Minibinder variants against a bacterial DUF664 domain-containing protein

Target sequence: MPNKFIGHRPEKKEYFEFYDRYVKLVPEGDIVAILREQLQTTLELLRGVPQEKVDHRYAPGKWTLKEVVGHVIDMEWVFSYRALSFARCKTPPLPGVDQEEFMSGANFSARAMSDLMQELQHLRSANILLFDSFDETILDRTGIASDCRFTVRSIAYIIAGHEKHHMEVLSEKYLSGGV

Starting binder sequence: MHLKNLTEEEAEKVVQETFKEFEGKDNEDLLEAAKIIKEKAAGAKTFEDRLEALKENTVEQAEKAADNEEGAGFELFKGLDAALNGYIEYKENQ

All structures and effects described here were computed, and none was measured in an experiment.

1. E63D, in the binder's third helix, was expected to make little difference and was not kept. Glu63 had formed a salt bridge with target Lys24, and the shorter aspartate paired with target Arg21 instead, apparently an even trade.

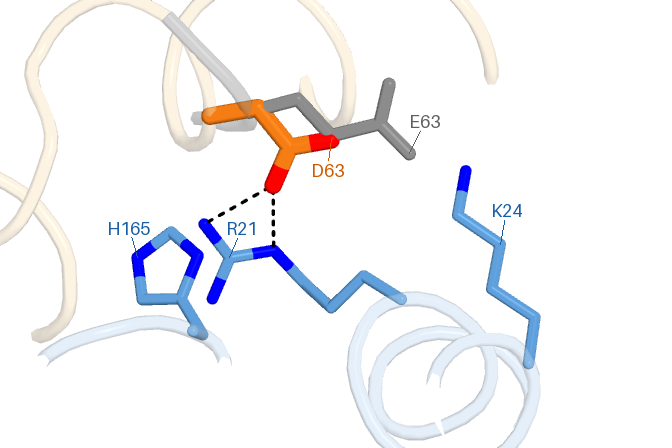
E63D near target Arg21, Lys24 and His165, with the old side chain gray, the new one orange and target residues blue. Throughout, dashed lines are the polar contacts of just the one model drawn; the text counts only contacts that most of the models share.

2. D67H, E70I and D81N, all in helix 4, were together expected to hurt and were dropped. Binder His67 reached more target residues, and Asn81 removed a like charge near target Glu17. Ile70, however, gave up a salt bridge to target Arg21 and hydrogen bonds to target Tyr22, His71, His162 and His166, a loss that may have outweighed those gains.

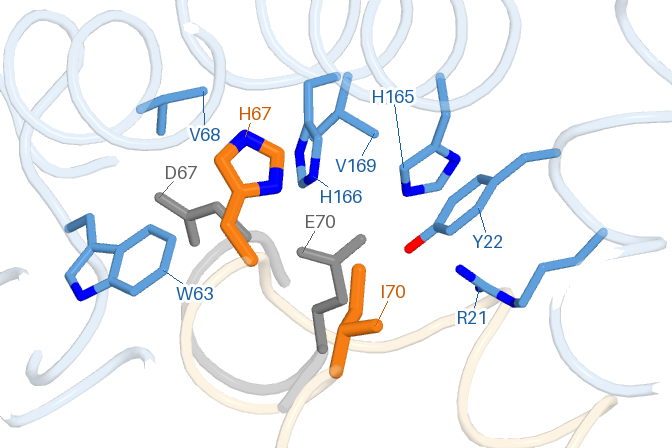
D67H and E70I with target Arg21, Tyr22, Trp63 and His166.

3. K55Q, in helix 3, left the prediction about level, so the starting design stayed. The salt bridge to target Glu17 disappeared with no lasting contact in its place, suggesting that it contributed little.

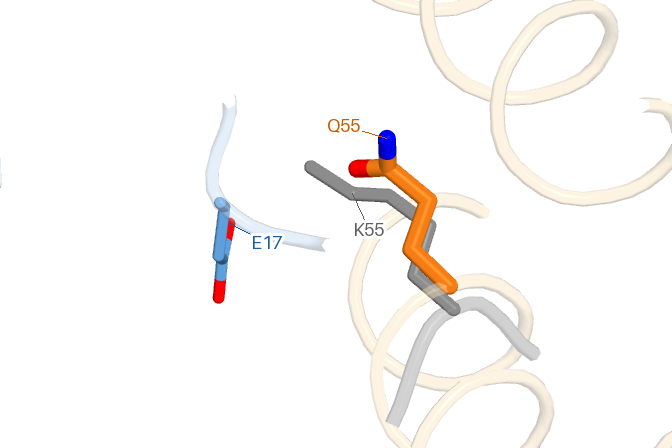
K55Q beside target Glu17.

4. The combination of D29L in helix 2 with E69H and F77N in helix 4 was expected neither to help nor to hurt, and was set aside. Binder positions 29 and 69 lost their salt bridges to target Lys62, but binder Asp67 gained one, perhaps compensating. Asn77 still lay against target Phe16 and Phe18, though no longer against Glu17.

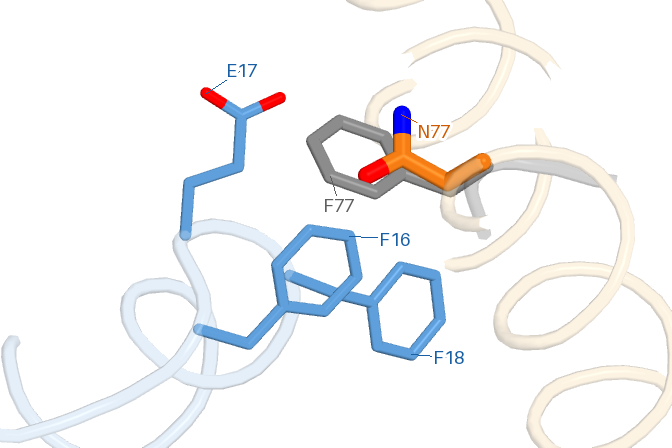
F77N with target Phe16, Glu17 and Phe18.

5. No real change was expected from D67W, which was not retained. Asp67 had rested against target Trp63 and Val68, whereas the bulky tryptophan found no stable partner. New contacts from binder Glu63 to target Arg21 and binder Glu70 to target Gln99 may have offset the loss.

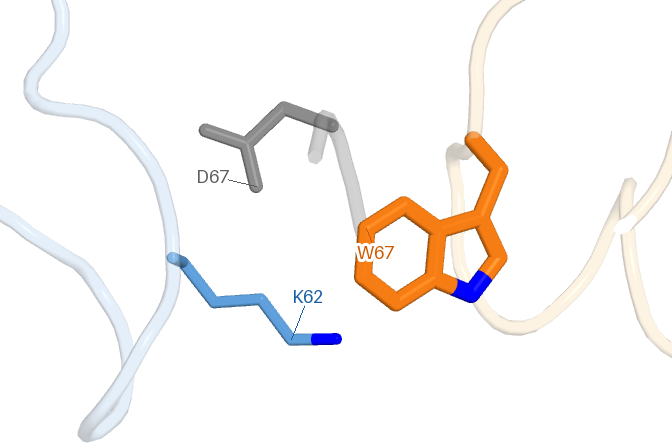
D67W near target Lys62, with the old binder laid onto the new pose.

6. D67Q also came out neutral and was left behind. Glutamine stayed against target Trp63, hydrogen-bonded to its backbone and exchanged target Val68 for Lys62. The negative charge at this binder position therefore seemed dispensable.

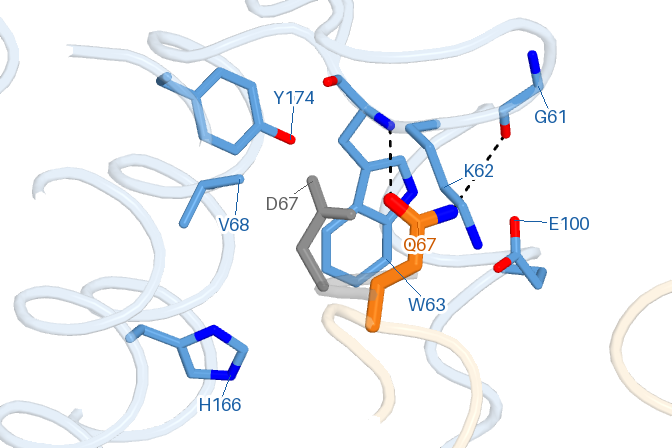
D67Q with target Lys62, Trp63, Val68 and their neighbors.

7. F77I was expected to hurt badly and was rejected. Isoleucine still met target Phe16 and Phe18 but not Glu17, while binder Ala62 and Asp67 lost their packing against target Phe18 and Trp63, respectively. Since asparagine had been tolerated in variant 4, albeit with other substitutions, the trouble may have been isoleucine's branching next to the helical backbone more than the missing ring.

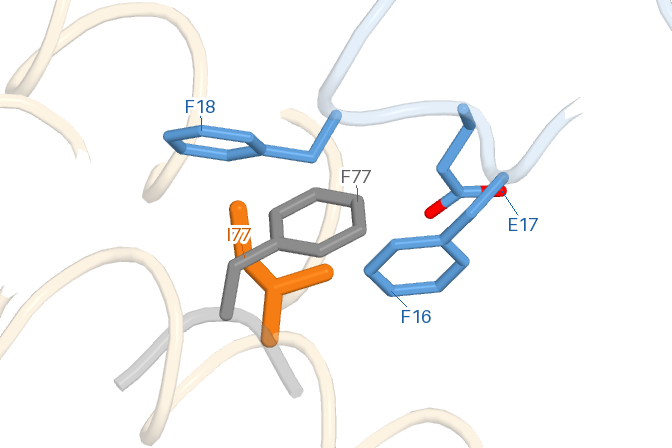
F77I with target Phe16, Glu17 and Phe18.

8. Together, M1A, E63D and G71Q were expected to help, and this variant became the best design so far. In helix 4, Gly71 had only grazed target Gln99, whereas glutamine packed against it and formed a hydrogen bond. Asp63 again swapped target Lys24 for Arg21, and the binder's first residue remained marginal to target Asp147. With E63D neutral alone, Gln71 was a plausible contributor, but no variant isolated it.

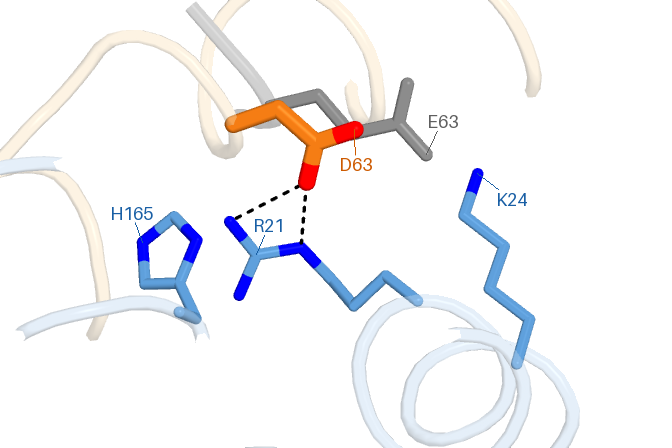
E63D with target Arg21, Lys24 and His165.

9. F77W was expected to hurt relative to that new best, so phenylalanine stayed. Tryptophan kept the contacts with target Phe16, Glu17 and Phe18, but binder Asp81 came away from target Phe16. The larger ring may have crowded this patch.

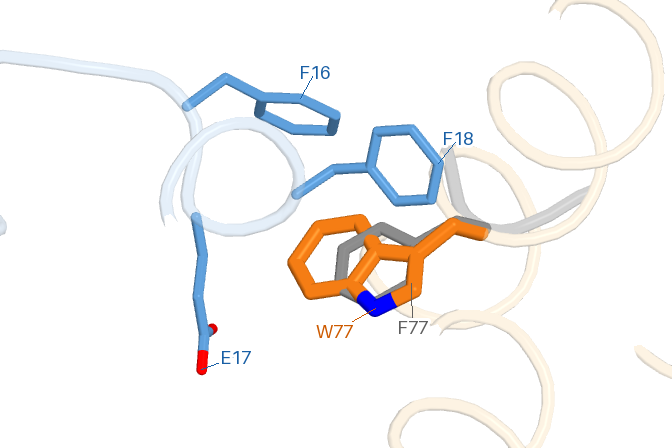
F77W with target Phe16, Glu17 and Phe18.

10. A variant carrying K55H, N68K and F74S was expected to hurt greatly and was discarded. In helix 4, Phe74 had nestled among target Phe16, Phe18, Tyr19, Ser146 and Cys148, of which serine reached only Phe18. The salt bridges from binder Lys55 to target Glu17 and binder Lys78 to target Asp147 also vanished. Lys68 gained packing against target Lys62 and Trp63 and a hydrogen bond to the Gly61 backbone. Emptying the aromatic pocket was probably the main cost, though it was not tested alone.

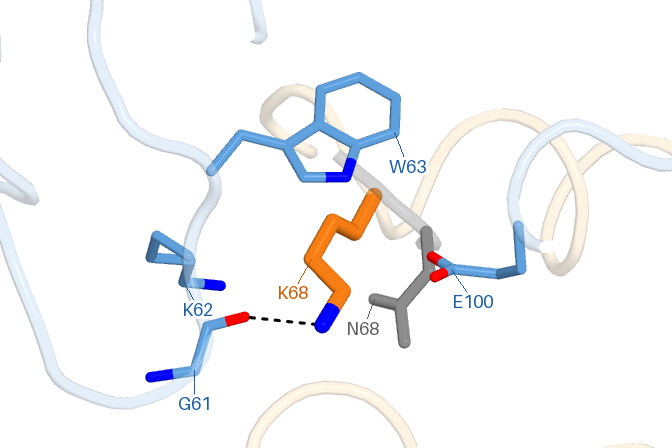
N68K with target Gly61, Lys62, Trp63 and Glu100.

11. G73F, in helix 4, was expected to help and was carried forward. Like glycine, the phenylalanine only brushed target Phe18, so its own contacts did not explain the gain. Elsewhere, binder Asp67 gained packing against target His166 and Val169 and a hydrogen bond to that histidine, while binder Gln71 lost a hydrogen bond to target Gln99. The effect may have come from a shift in how the helix sat.

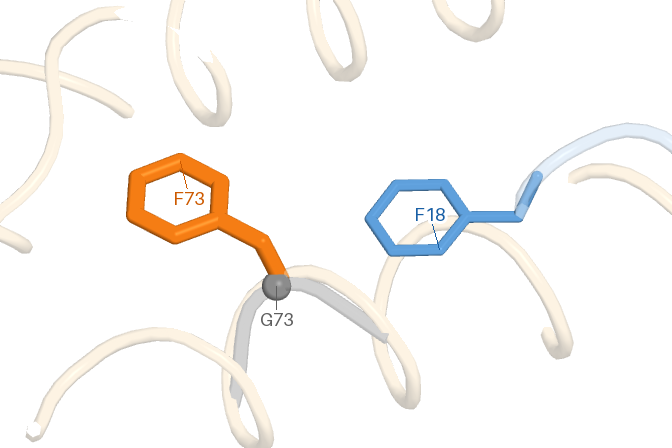
G73F beside target Phe18.

12. D67P was expected to help further and joined the best design so far. Proline kept the packing against target Trp63, Val68, His166 and Val169 but lost the hydrogen bond to His166. Its compact, uncharged ring probably suited this largely nonpolar patch, and its rigidity may have steadied the start of helix 4.

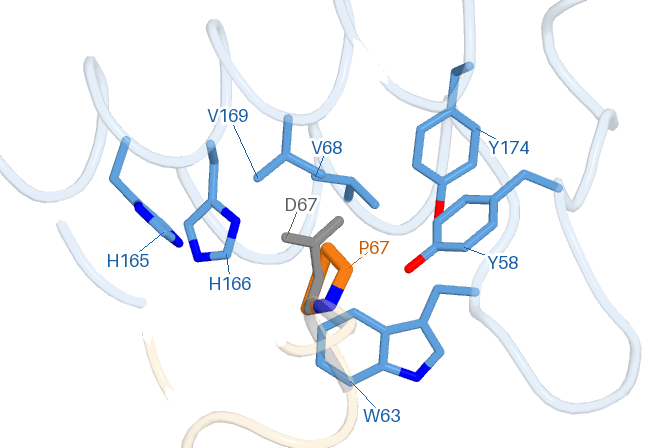
D67P with target Trp63, Val68, His166, Val169 and their neighbors.

13. Made together, D29A, A66Q and F77Y were expected to hurt, and none was kept. Gln66, in the loop before helix 4, added a hydrogen bond to target Tyr58, and Tyr77 added one to target Glu17. Ala29 lost the salt bridge to target Lys62. These contacts did not single out a cause.

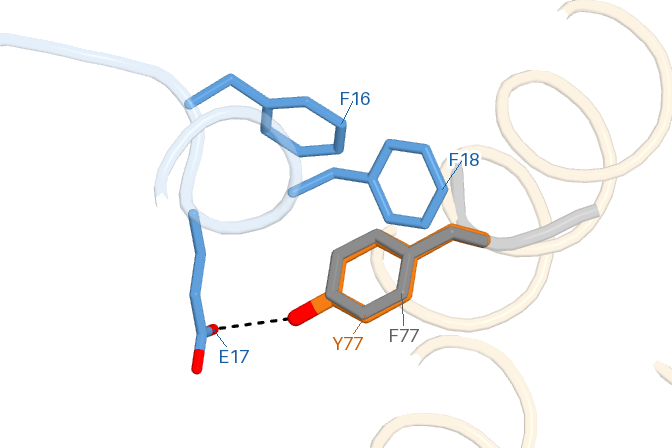
F77Y with target Phe16, Glu17 and Phe18.

14. K55R had no appreciable expected effect, and lysine was retained. Arginine preserved both the positive charge and the salt bridge to target Glu17.

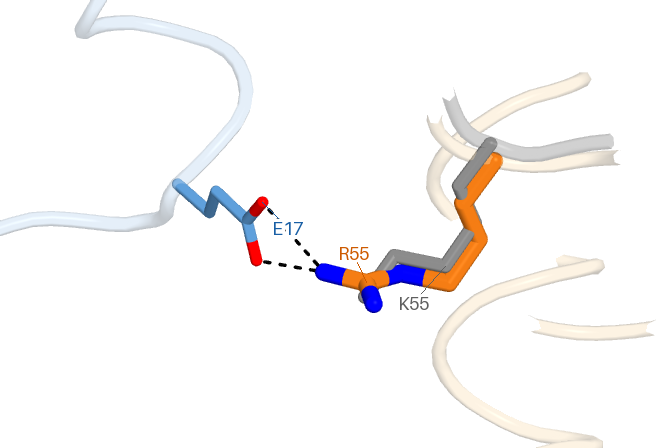
K55R beside target Glu17.

15. With V59I, E70Q and K78M, the prediction was about unchanged, and the variant was not adopted. Gln70 replaced hydrogen bonds to target Tyr22, His71, Gln99, His162 and His166 with one to Arg21. Met78, in helix 4, stayed against target Phe16 but lost the polar links to Ser146 and Asp147. Added packing, from Ile59 in helix 3 to target Arg21 and from binder Phe73 to target Phe18, may have balanced these losses.

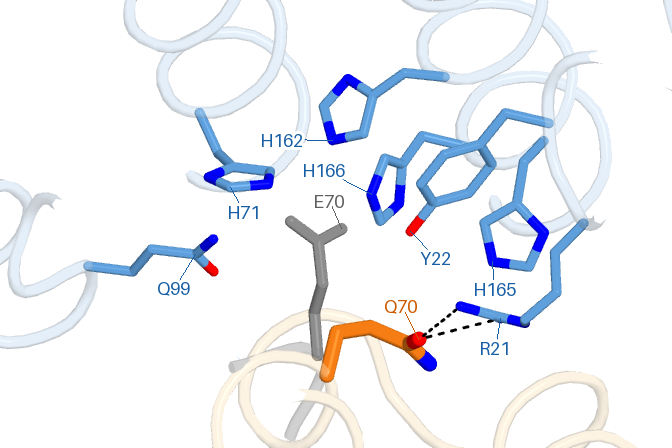
E70Q with target Arg21, Tyr22, His71, Gln99, His162 and His166.

16. E70L, F74Y and K78I were jointly expected to hurt severely and were dropped. Leucine lost the glutamate's hydrogen bonds and scarcely reached the target. Ile78 lost the links to target Ser146 and Asp147, while Tyr74 kept its aromatic packing and hydrogen-bonded to target Ser146. Variant 15 had survived similar polar losses, so the cost may have lain in placing leucine in a polar site, or in the fit of the tyrosine or isoleucine.

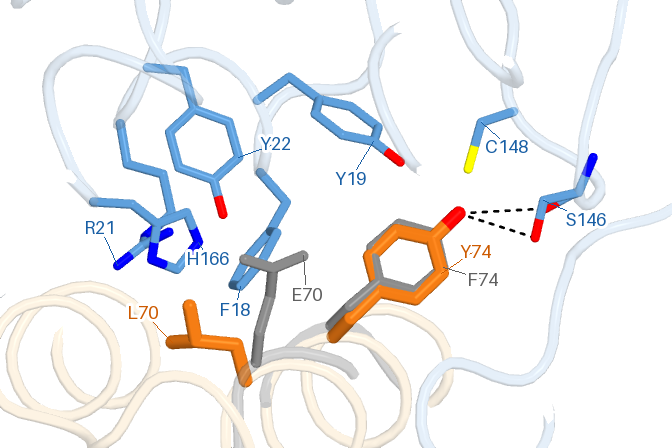
F74Y and E70L with target Phe18, Tyr19, Tyr22, Ser146 and His166.

The best design overall was variant 12, which carried M1A, E63D, D67P, G71Q and G73F. It was predicted to be far better than the start, with a confidently modelled interface.

Final binder sequence: AHLKNLTEEEAEKVVQETFKEFEGKDNEDLLEAAKIIKEKAAGAKTFEDRLEALKENTVEQADKAAPNEEQAFFELFKGLDAALNGYIEYKENQ

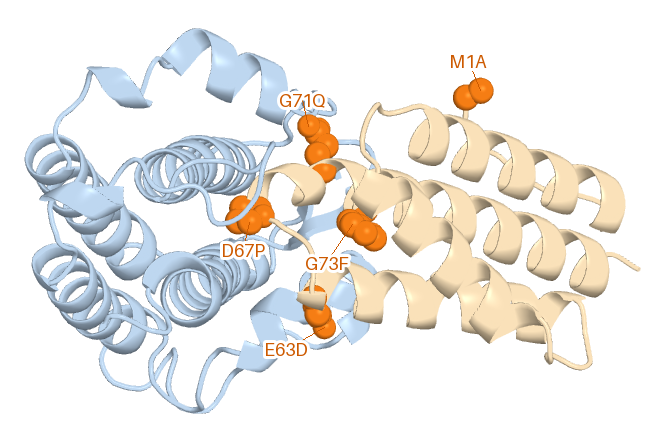
The final complex, with the target pale blue, the binder pale orange and side chains that differ from the start as orange spheres.

The predictions favored an interface carried mainly by binder helix 4, with phenylalanines at positions 74 and 77 against target Phe16 and Phe18. They preferred proline at binder position 67, against target Trp63, Val68 and Val169, and phenylalanine over glycine at 73, despite little direct contact. Binder position 70 did best with a polar side chain, either glutamate facing the target's histidines or, in one combination, glutamine. Binder Gln71, against target Gln99, was favored as part of a group, while the salt bridges at binder positions 55 and 63 tolerated change.

The predictions argued against isoleucine or tryptophan at binder position 77. Less certainly, because these came with other substitutions, they also disfavored tyrosine there, serine or tyrosine at 74, and nonpolar side chains at 70.